The target is a cupin from Alphaproteobacteria, possibly one domain of the full protein: MVIISEEDVKVDEPPPHGRIGMSTAWRISDAVPVRAFEFRKRALHPGSAIGIHPINHDEIYYVLSGEGVVHSDGEEQTLTAGMAAYLYTGAQVGIRQTGPEPLVLIIAYPPGG

The starting binder is an antibody Fv: VH: QVQLQESGPGLVKPSETLSLTCTVSGFSDGFLFFHWVRQAPGKGLEWLGVITNQGMTEYNTPFTSRLTISVDTSKNQFSLKLSSVTAADTAVYYCAREDFEFNMHWGQGTLVTVSS VL: EIVLTQSPDFQSVTPKEKVTITCRASQSVDSDLHWYQQKPDQSPKLLIKHASTLMSGIPSRFSGSGSGTDFTLTINSLEAEDAATYYCQQFNKHPWTFGQGTKLEIK

Structure prediction before any mutation:
């Protein structure tokens, strides 16, 4: 059994895929050297976004708090707290923060992607 | 059709501030990125920085102490100020508009010469 | 920062020939790469977005391919109007960087 506190893995960094702004990343599952699951938390600070990119695995974005707009293959949907987007392998995916508060996500996917 | 037009002085003295404005024919709603890019005569393209329609900026590292980019959504304009210019800042300056899906529109460019 | 190296720097070509221009990145940029055409005294014109998506109004003789570090722009039957300088540009991370350019001339 491995117990992980998100406080031990907190990093402030630009959002992935060339968009603007800052994010806070908690790569929670990285503390497990050989793992069957990726489990991550990311806060997109106001005005920031994860750029559109292809995904090579199925992926879930679950919104803990805040609001954003998820993009998948040209379709956009608003996400708020308690909503999730299930994203399919091969899709062109991105997400942008909206509203006044950070968009806080739990991100889960199989390893290797 | 989105169109961009750079405007400002074509001649700037060394040590002074280069100031340019880009007028955009359509400041549509959405998540927009407004870029400044320059090209010295006979040289390649150099990214200077970006501002979003919400006012968030990022600058290329060599310019962080000299460059200010601002946006005025009420006038459909964004602008560049580059302080303490030298002859090395002589270039054609382009403005560009990018949406979240990477659709790009470029201005026609304006030559700025830094000379005594 | 990410360096983009194009090949060739210059090529003189006959109309209707196939032209291949390559762009190599110093680290992976995924598919976050654009191709531009620039004619003398003109602004850059976006031809191919996101490695392979042809922009509206661009002739179908242009195509782009690649991902990671190696990218290719292809012109399948060169026309005289295609004489220009071509640039690749990455947007995987700021700062944006551009390749050094490939100048095509018509024989």

The site combines a target loop running from His17 to Ile20, a stretch from Gly47 to His53, and the strand residues His71 and Arg96. Binder residues are always marked HC (heavy chain) or LC (light chain), so unmarked residues belong to the target, and numbering is sequential along each chain. Nothing here is measured: the structures and the effects on binding are all computed. Each round is compared with the parent, the best design up to that point.

Problem: HC Phe31 rests against Ala49 and Arg96, and LC Asp30 against His17. What happens with HC p.Phe31Ile and LC p.Asp30Arg together?

Solution: The pair is computed to be highly unfavorable. The complex cannot be modelled reliably, so the contacts offer no explanation, and neither mutation can be singled out.

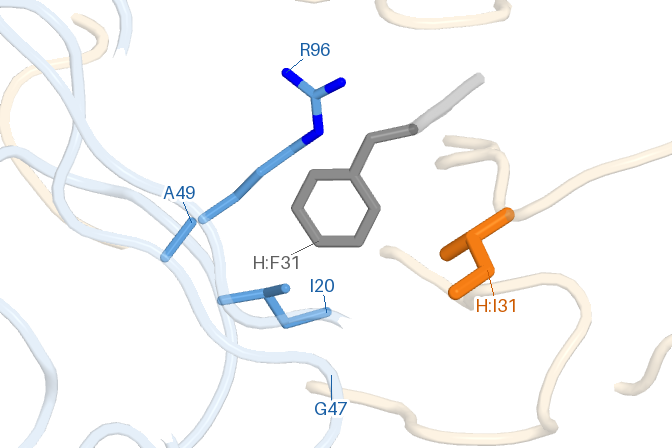
HC p.Phe31Ile overlaid on the parent's pose, with the old side chain gray, the new one orange, and target Ile20, Gly47, Ala49 and Arg96 blue. These views use one predicted model apiece and draw its polar contacts as dashes; the text counts only contacts that most of the models share.

Problem: HC Phe33 touches Arg19 and Ile20, while HC Phe102 touches Arg19 and Ile52. How do HC p.Phe33Pro and HC p.Phe102Tyr fare?

Solution: This variant is expected to be a much weaker binder, and its placement is uncertain. Proline removes an aromatic ring and restricts the backbone, though the added tyrosine hydroxyl could also be responsible.

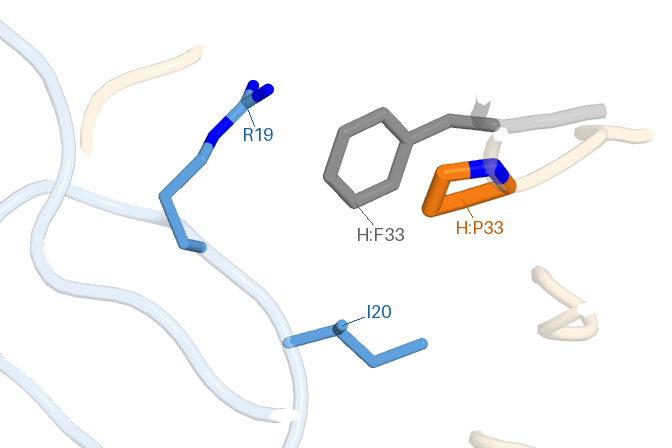
HC p.Phe33Pro overlaid on the parent's pose, beside target Arg19 and Ile20.

Problem: LC Asp30, in CDR-L1, lies against His17. What does LC p.Asp30Lys do alone?

Solution: It is computed to be unfavorable. The lysine only grazes His17, suggesting that a long, positive side chain suits this histidine less well than a short acid does.

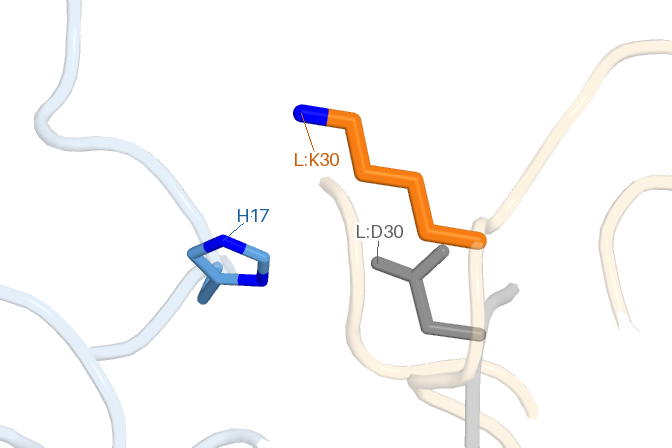
LC p.Asp30Lys beside target His17.

Problem: HC Phe100, in CDR-H3, contacts Arg19, Ala49 and Ile52, and LC Asp30 contacts His17. What follows from HC p.Phe100Leu with LC p.Asp30Glu?

Solution: A much weaker binder is expected, with no dependable pose. Both mutations preserve chemical class, so shape may matter, whether that of the flat ring or of the shorter acid.

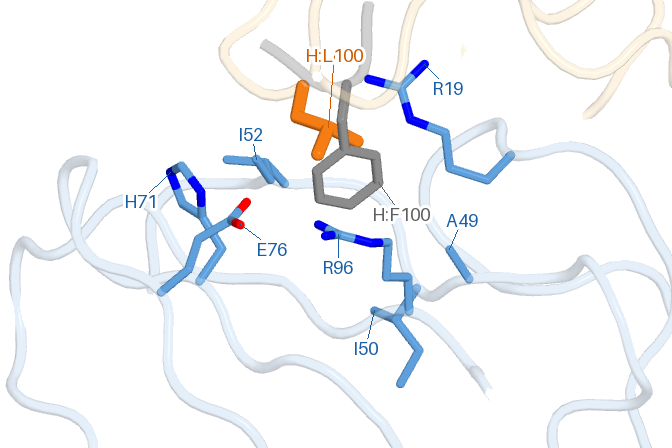
HC p.Phe100Leu among target residues including Arg19, Ala49, Ile52 and His71.

Problem: HC Glu58 leans on Ile20. LC His50 touches Ile52 and His53 and hydrogen-bonds to the Ile52 backbone. What is the effect of HC p.Glu58Trp with LC p.His50Val?

Solution: The combination is computed to be strongly unfavorable, and no trustworthy structure emerges. Valine cannot supply a side-chain hydrogen bond and tryptophan may crowd Ile20, but both explanations are conjecture.

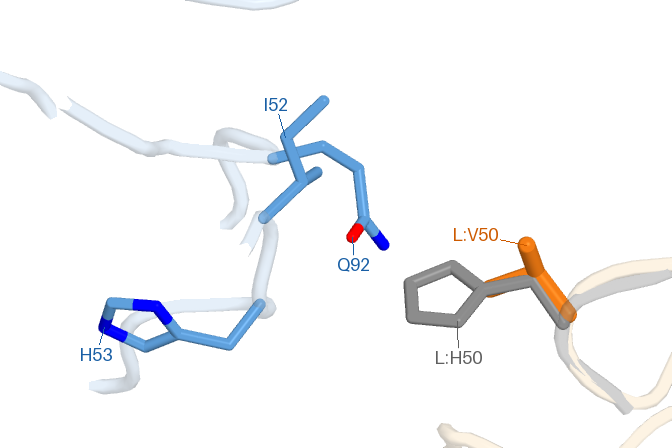
LC p.His50Val overlaid on the parent's pose, near target Ile52, His53 and Gln92.

Problem: LC p.His50Phe replaces the ring that touches Ile52 and His53 and bonds to the Ile52 backbone. How does it compare?

Solution: It is expected to give a far weaker binder. Phenylalanine still meets Ile52 and His53 and even reaches Pro54, but the hydrogen bond is gone. Extra packing apparently cannot replace the smaller, polar ring of histidine.

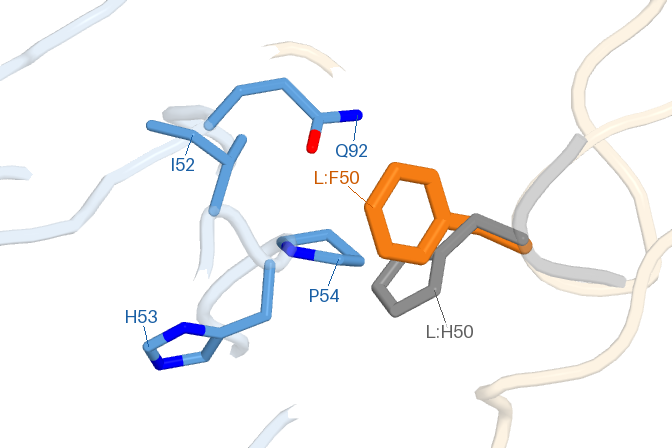
LC p.His50Phe near target Ile52, His53, Pro54 and Gln92, with the parent overlaid on the new pose.

Problem: HC Met56, in CDR-H2, lies against Ile20 and Gly47. What comes of HC p.Met56Trp?

Solution: The mutation is computed to be very unfavorable. Its contacts cannot be read with confidence, but a rigid double ring may be too bulky for the space that flexible methionine occupies.

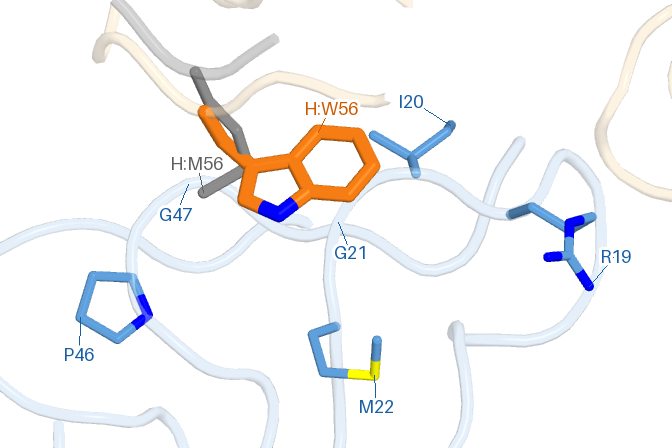
HC p.Met56Trp near target residues including Ile20, Gly21, Pro46 and Gly47.

Problem: What if that same contact with Ile20 and Gly47 is changed by HC p.Met56Tyr?

Solution: Predicted binding is about the same, and the parent is kept. Tyrosine retains Gly47 and trades Ile20 for Pro46, while HC Phe100 gains Gly94. The position seems to have room for a single ring, without profiting from it.

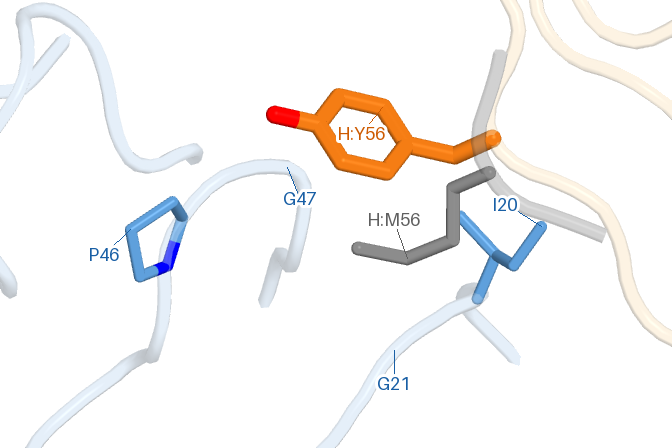
HC p.Met56Tyr with target Ile20, Gly21, Pro46 and Gly47.

Problem: LC Ser31, in CDR-L1, only brushes Pro54. What does LC p.Ser31Trp do?

Solution: The variant is expected to be a stronger binder and becomes the parent. Tryptophan settles against Pro54, and HC Phe100 gains Gly94. Meanwhile HC Glu58 leaves Ile20, and LC Asn92 and LC His94 lose their hydrogen bonds to Gly18. Aromatic faces pair well with proline rings, which plausibly outweighs those losses.

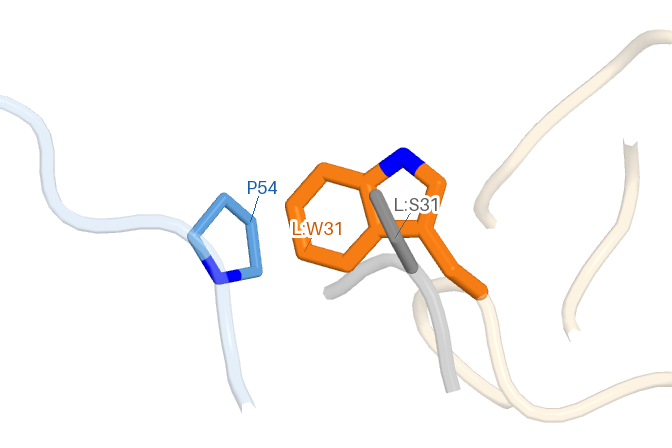
LC p.Ser31Trp beside target Pro54.

Problem: In this parent, HC Glu101 contacts Ile52 and His71, while LC His50 only skims Ile52 and Gln92. How do HC p.Glu101Trp and LC p.His50Tyr fare?

Solution: Together they are computed to be highly unfavorable, leaving the pose unresolved. This fits the earlier cost of a larger ring at LC position 50, although the tryptophan may contribute too.

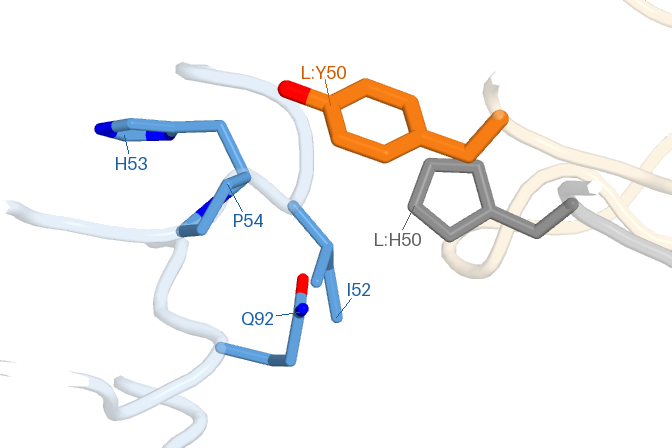
LC p.His50Tyr with target Ile52, His53, Pro54 and Gln92.

Problem: LC Asn92, in CDR-L3, makes marginal contact with Arg19. What is the effect of LC p.Asn92Asp?

Solution: A weaker binder is expected. The aspartate forms a backbone-to-backbone hydrogen bond with Gly18, so the contacts do not explain the decline. The added negative charge may be costly to shield from water.

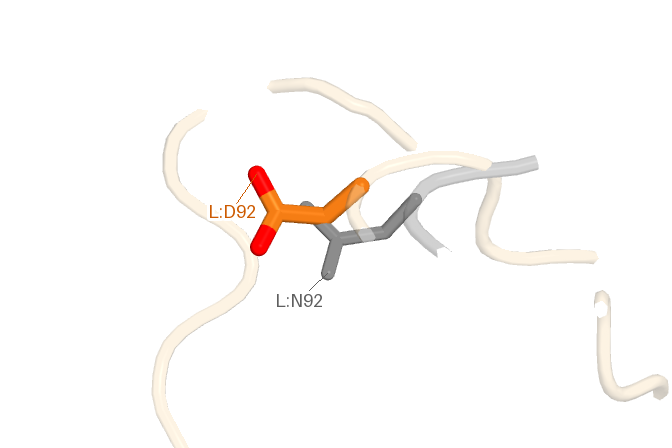
LC p.Asn92Asp, with no target residue near enough to be drawn.

Problem: HC Phe31, in CDR-H1, now lies along Gly47, Ser48 and Ala49. What happens with HC p.Phe31Trp?

Solution: It is computed to be strongly unfavorable. Tryptophan keeps Gly47 and Ser48 but exchanges Ala49 for Arg96. HC Phe100 loses Gly51 and Gly94 and gains Arg19, while HC Glu58 regains Ile20 and LC Asp30 regains His17. The larger ring may shift the heavy chain and unseat HC Phe100.

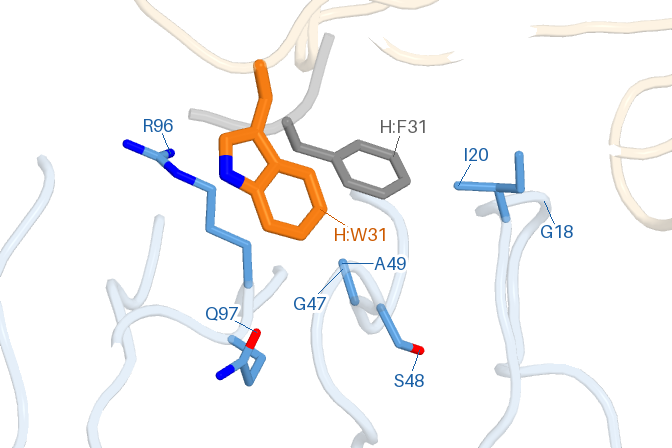
HC p.Phe31Trp among target residues including Gly47, Ser48, Ala49 and Arg96.

Problem: HC Phe33 sits against Ile20, and LC Phe91 against Arg19. What comes of HC p.Phe33Tyr with LC p.Phe91Ser?

Solution: The pair is computed to be favorable, and both mutations pass into the parent. The tyrosine meets Arg19, while the serine only grazes His17 and Gly18. HC Phe100 gains Arg19, HC Glu58 gains Ile20, and HC Glu101 turns its His71 contact into a hydrogen bond. HC Phe31 loses Ala49, and HC Phe102 loses Ile52. Removing the LC ring may let Arg19 settle against the HC rings, but neither mutation can claim the gain alone.

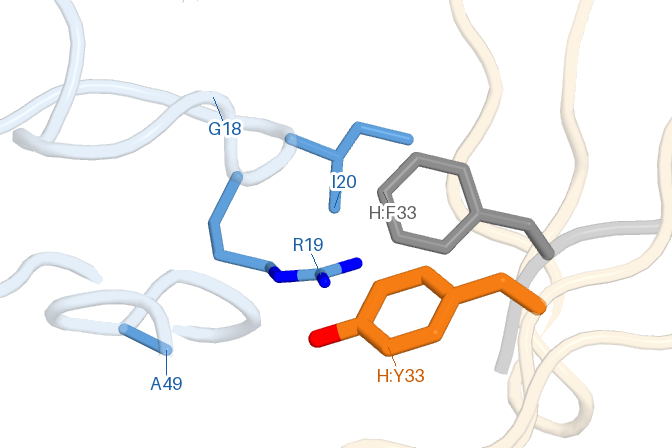
HC p.Phe33Tyr with target Gly18, Arg19, Ile20 and Ala49.

Problem: HC Tyr33 rests on Arg19, and HC Thr57 scarcely reaches Ile20. How do HC p.Tyr33Arg and HC p.Thr57Ala compare with the parent?

Solution: The result is expected to be a much weaker binder, with no reliable pose. Repulsion between the new arginine and Arg19 is a plausible cause, though the alanine's share is unknown.

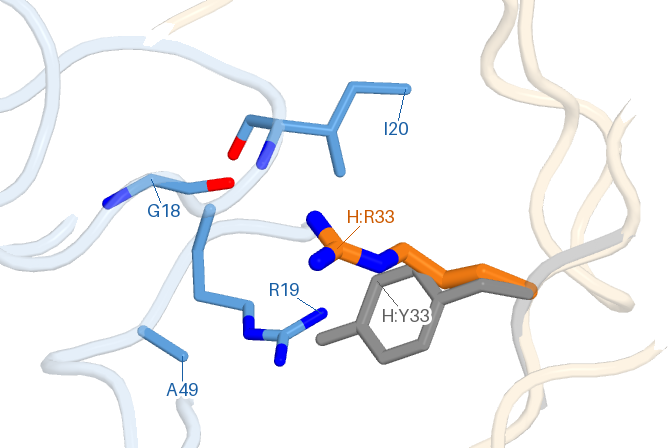
HC p.Tyr33Arg overlaid on the parent's pose, near target Gly18, Arg19, Ile20 and Ala49.

Problem: HC Phe100 now contacts Arg19, Ala49, Gly51, Ile52, His71, Gly94 and Arg96, and LC Asp30 touches His17. What do HC p.Phe100Trp and LC p.Asp30Tyr do?

Solution: They are computed to be unfavorable. Tryptophan adds Ile95 and a hydrogen bond to Glu76 but gives up Arg19, Ala49 and Gly51. The tyrosine keeps His17, and LC His50 loses Ile52. The bigger HC ring may favor the strands at the loops' expense, or the LC acid may be missed.

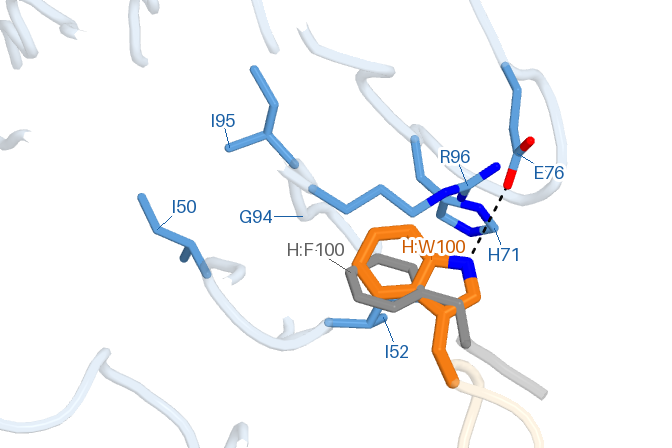
HC p.Phe100Trp among target residues including Ile52, His71, Glu76, Ile95 and Arg96.

Problem: HC Val50 lightly touches Ile20, and HC Phe100 fills the pocket between Arg19, Ile52 and Arg96. What follows from HC p.Val50Ile with HC p.Phe100Asp?

Solution: A far weaker binder is expected, and its placement is uncertain. A small, charged aspartate probably leaves the pocket unfilled, though the isoleucine is not tested separately.

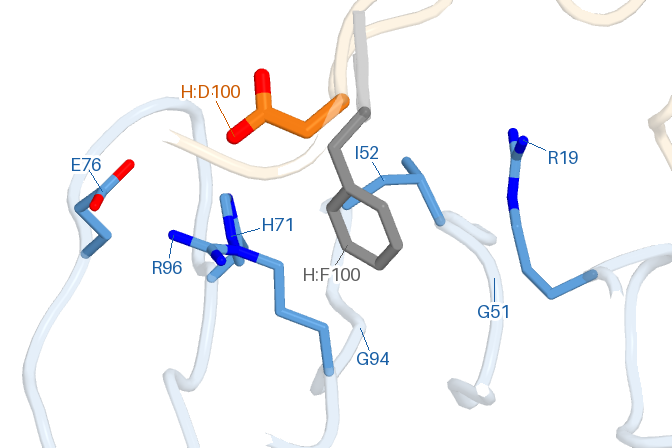
HC p.Phe100Asp overlaid on the parent's pose, near target residues including Arg19, Ile52, His71 and Arg96.

Problem: LC Ser91 skims His17 and Gly18, and LC Asn92 shares a backbone hydrogen bond with Gly18. What is the effect of LC p.Ser91Asn with LC p.Asn92Tyr?

Solution: The pair is computed to be roughly neutral, so the parent stays. Both new residues bond to Gly18 backbone to backbone, and the tyrosine lies against His17. LC His50 gains Pro54 and both touches and hydrogen-bonds to Gln92, but HC Phe100 loses Arg19 and LC His94 loses Ile20. Gains and losses appear to cancel.

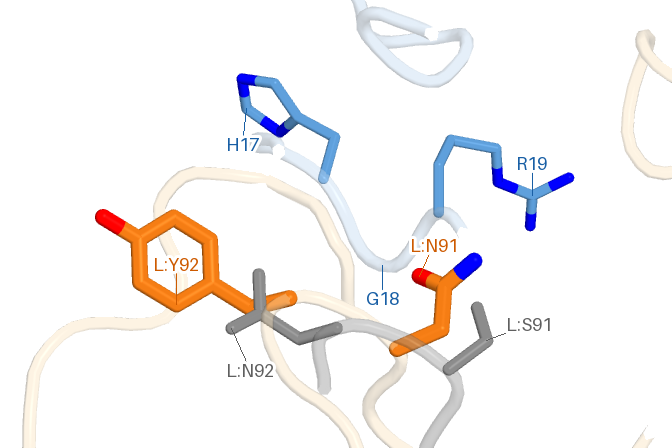
LC p.Asn92Tyr and LC p.Ser91Asn with target His17, Gly18 and Arg19.

Problem: HC Tyr33 contacts Arg19, as does HC Phe100 from its pocket beside Ile52 and Arg96. How do HC p.Tyr33Leu and HC p.Phe100Tyr fare?

Solution: This variant is expected to be a weaker binder. Leucine meets Ile20 instead of Arg19. The new tyrosine hydrogen-bonds to the Ile50 and Ile95 backbones and, through its own backbone, to Arg19, but loses Ala49, Gly51 and Arg96. LC Trp31 gains packing and a hydrogen bond at Ile52, which LC His50 leaves, and HC Glu101 touches His71 without bonding to it. The new bonds may not repay the lost aromatic packing, though the two mutations cannot be separated.

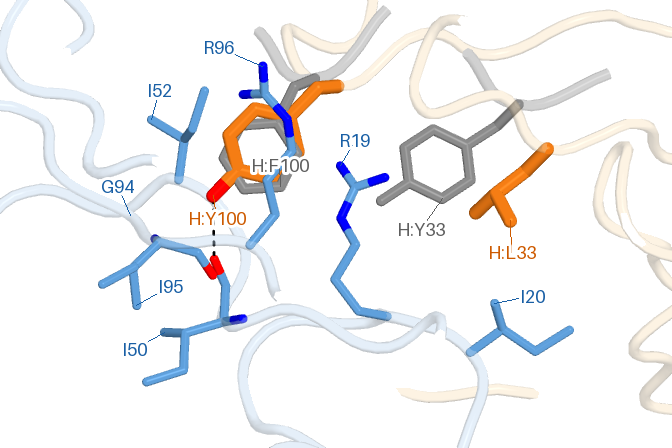
HC p.Phe100Tyr and HC p.Tyr33Leu among target residues including Arg19, Ile20, Ile50 and Ile95.

The best design overall carries LC p.Ser31Trp, HC p.Phe33Tyr and LC p.Phe91Ser. Its interface is modelled with confidence, and it is expected to be a much stronger binder than the start.

Its sequence is: VH: QVQLQESGPGLVKPSETLSLTCTVSGFSDGFLYFHWVRQAPGKGLEWLGVITNQGMTEYNTPFTSRLTISVDTSKNQFSLKLSSVTAADTAVYYCAREDFEFNMHWGQGTLVTVSS VL: EIVLTQSPDFQSVTPKEKVTITCRASQSVDWDLHWYQQKPDQSPKLLIKHASTLMSGIPSRFSGSGSGTDFTLTINSLEAEDAATYYCQQSNKHPWTFGQGTKLEIK

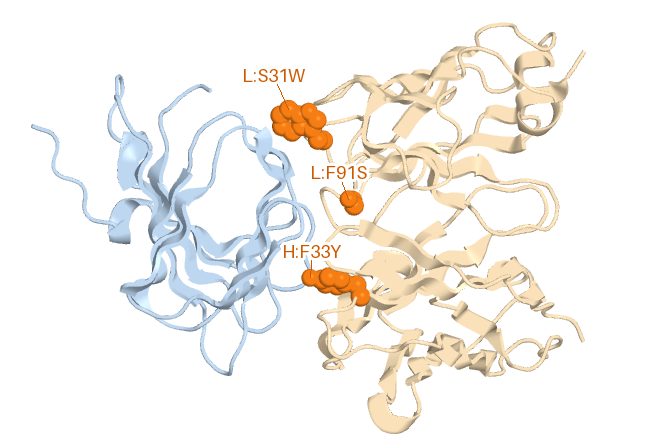
The whole final complex, with the target pale blue, the binder pale orange, and side chains that differ from the start as orange spheres.

Against this target, the predictions favor a binder that surrounds Arg19 with the rings of HC Tyr33 and HC Phe100 and a salt bridge from HC Glu98. Phenylalanine at HC position 100 also spans Ile52, His71, Gly94 and Arg96, while tyrosine at HC position 33 is supported only together with a smaller residue at LC position 91. They also favor LC Trp31 against Pro54, HC Phe31 against Arg96, and methionine or tyrosine at HC position 56 near Gly47. Polar residues complete the modelled interface: LC Asp30 and LC Asp32 at His17, LC Asn92 and LC His94 at the Gly18 backbone, HC Glu58 at the Gly21 backbone, HC Glu101 at His71, and LC His50 at Ile52.

The predictions argue most directly against tryptophan at HC positions 31 and 56, phenylalanine at LC position 50, lysine at LC position 30 and aspartate at LC position 92. Every replacement of HC Phe100, and every nonaromatic residue tried at HC position 33, is also computed to be unfavorable, though always alongside another mutation.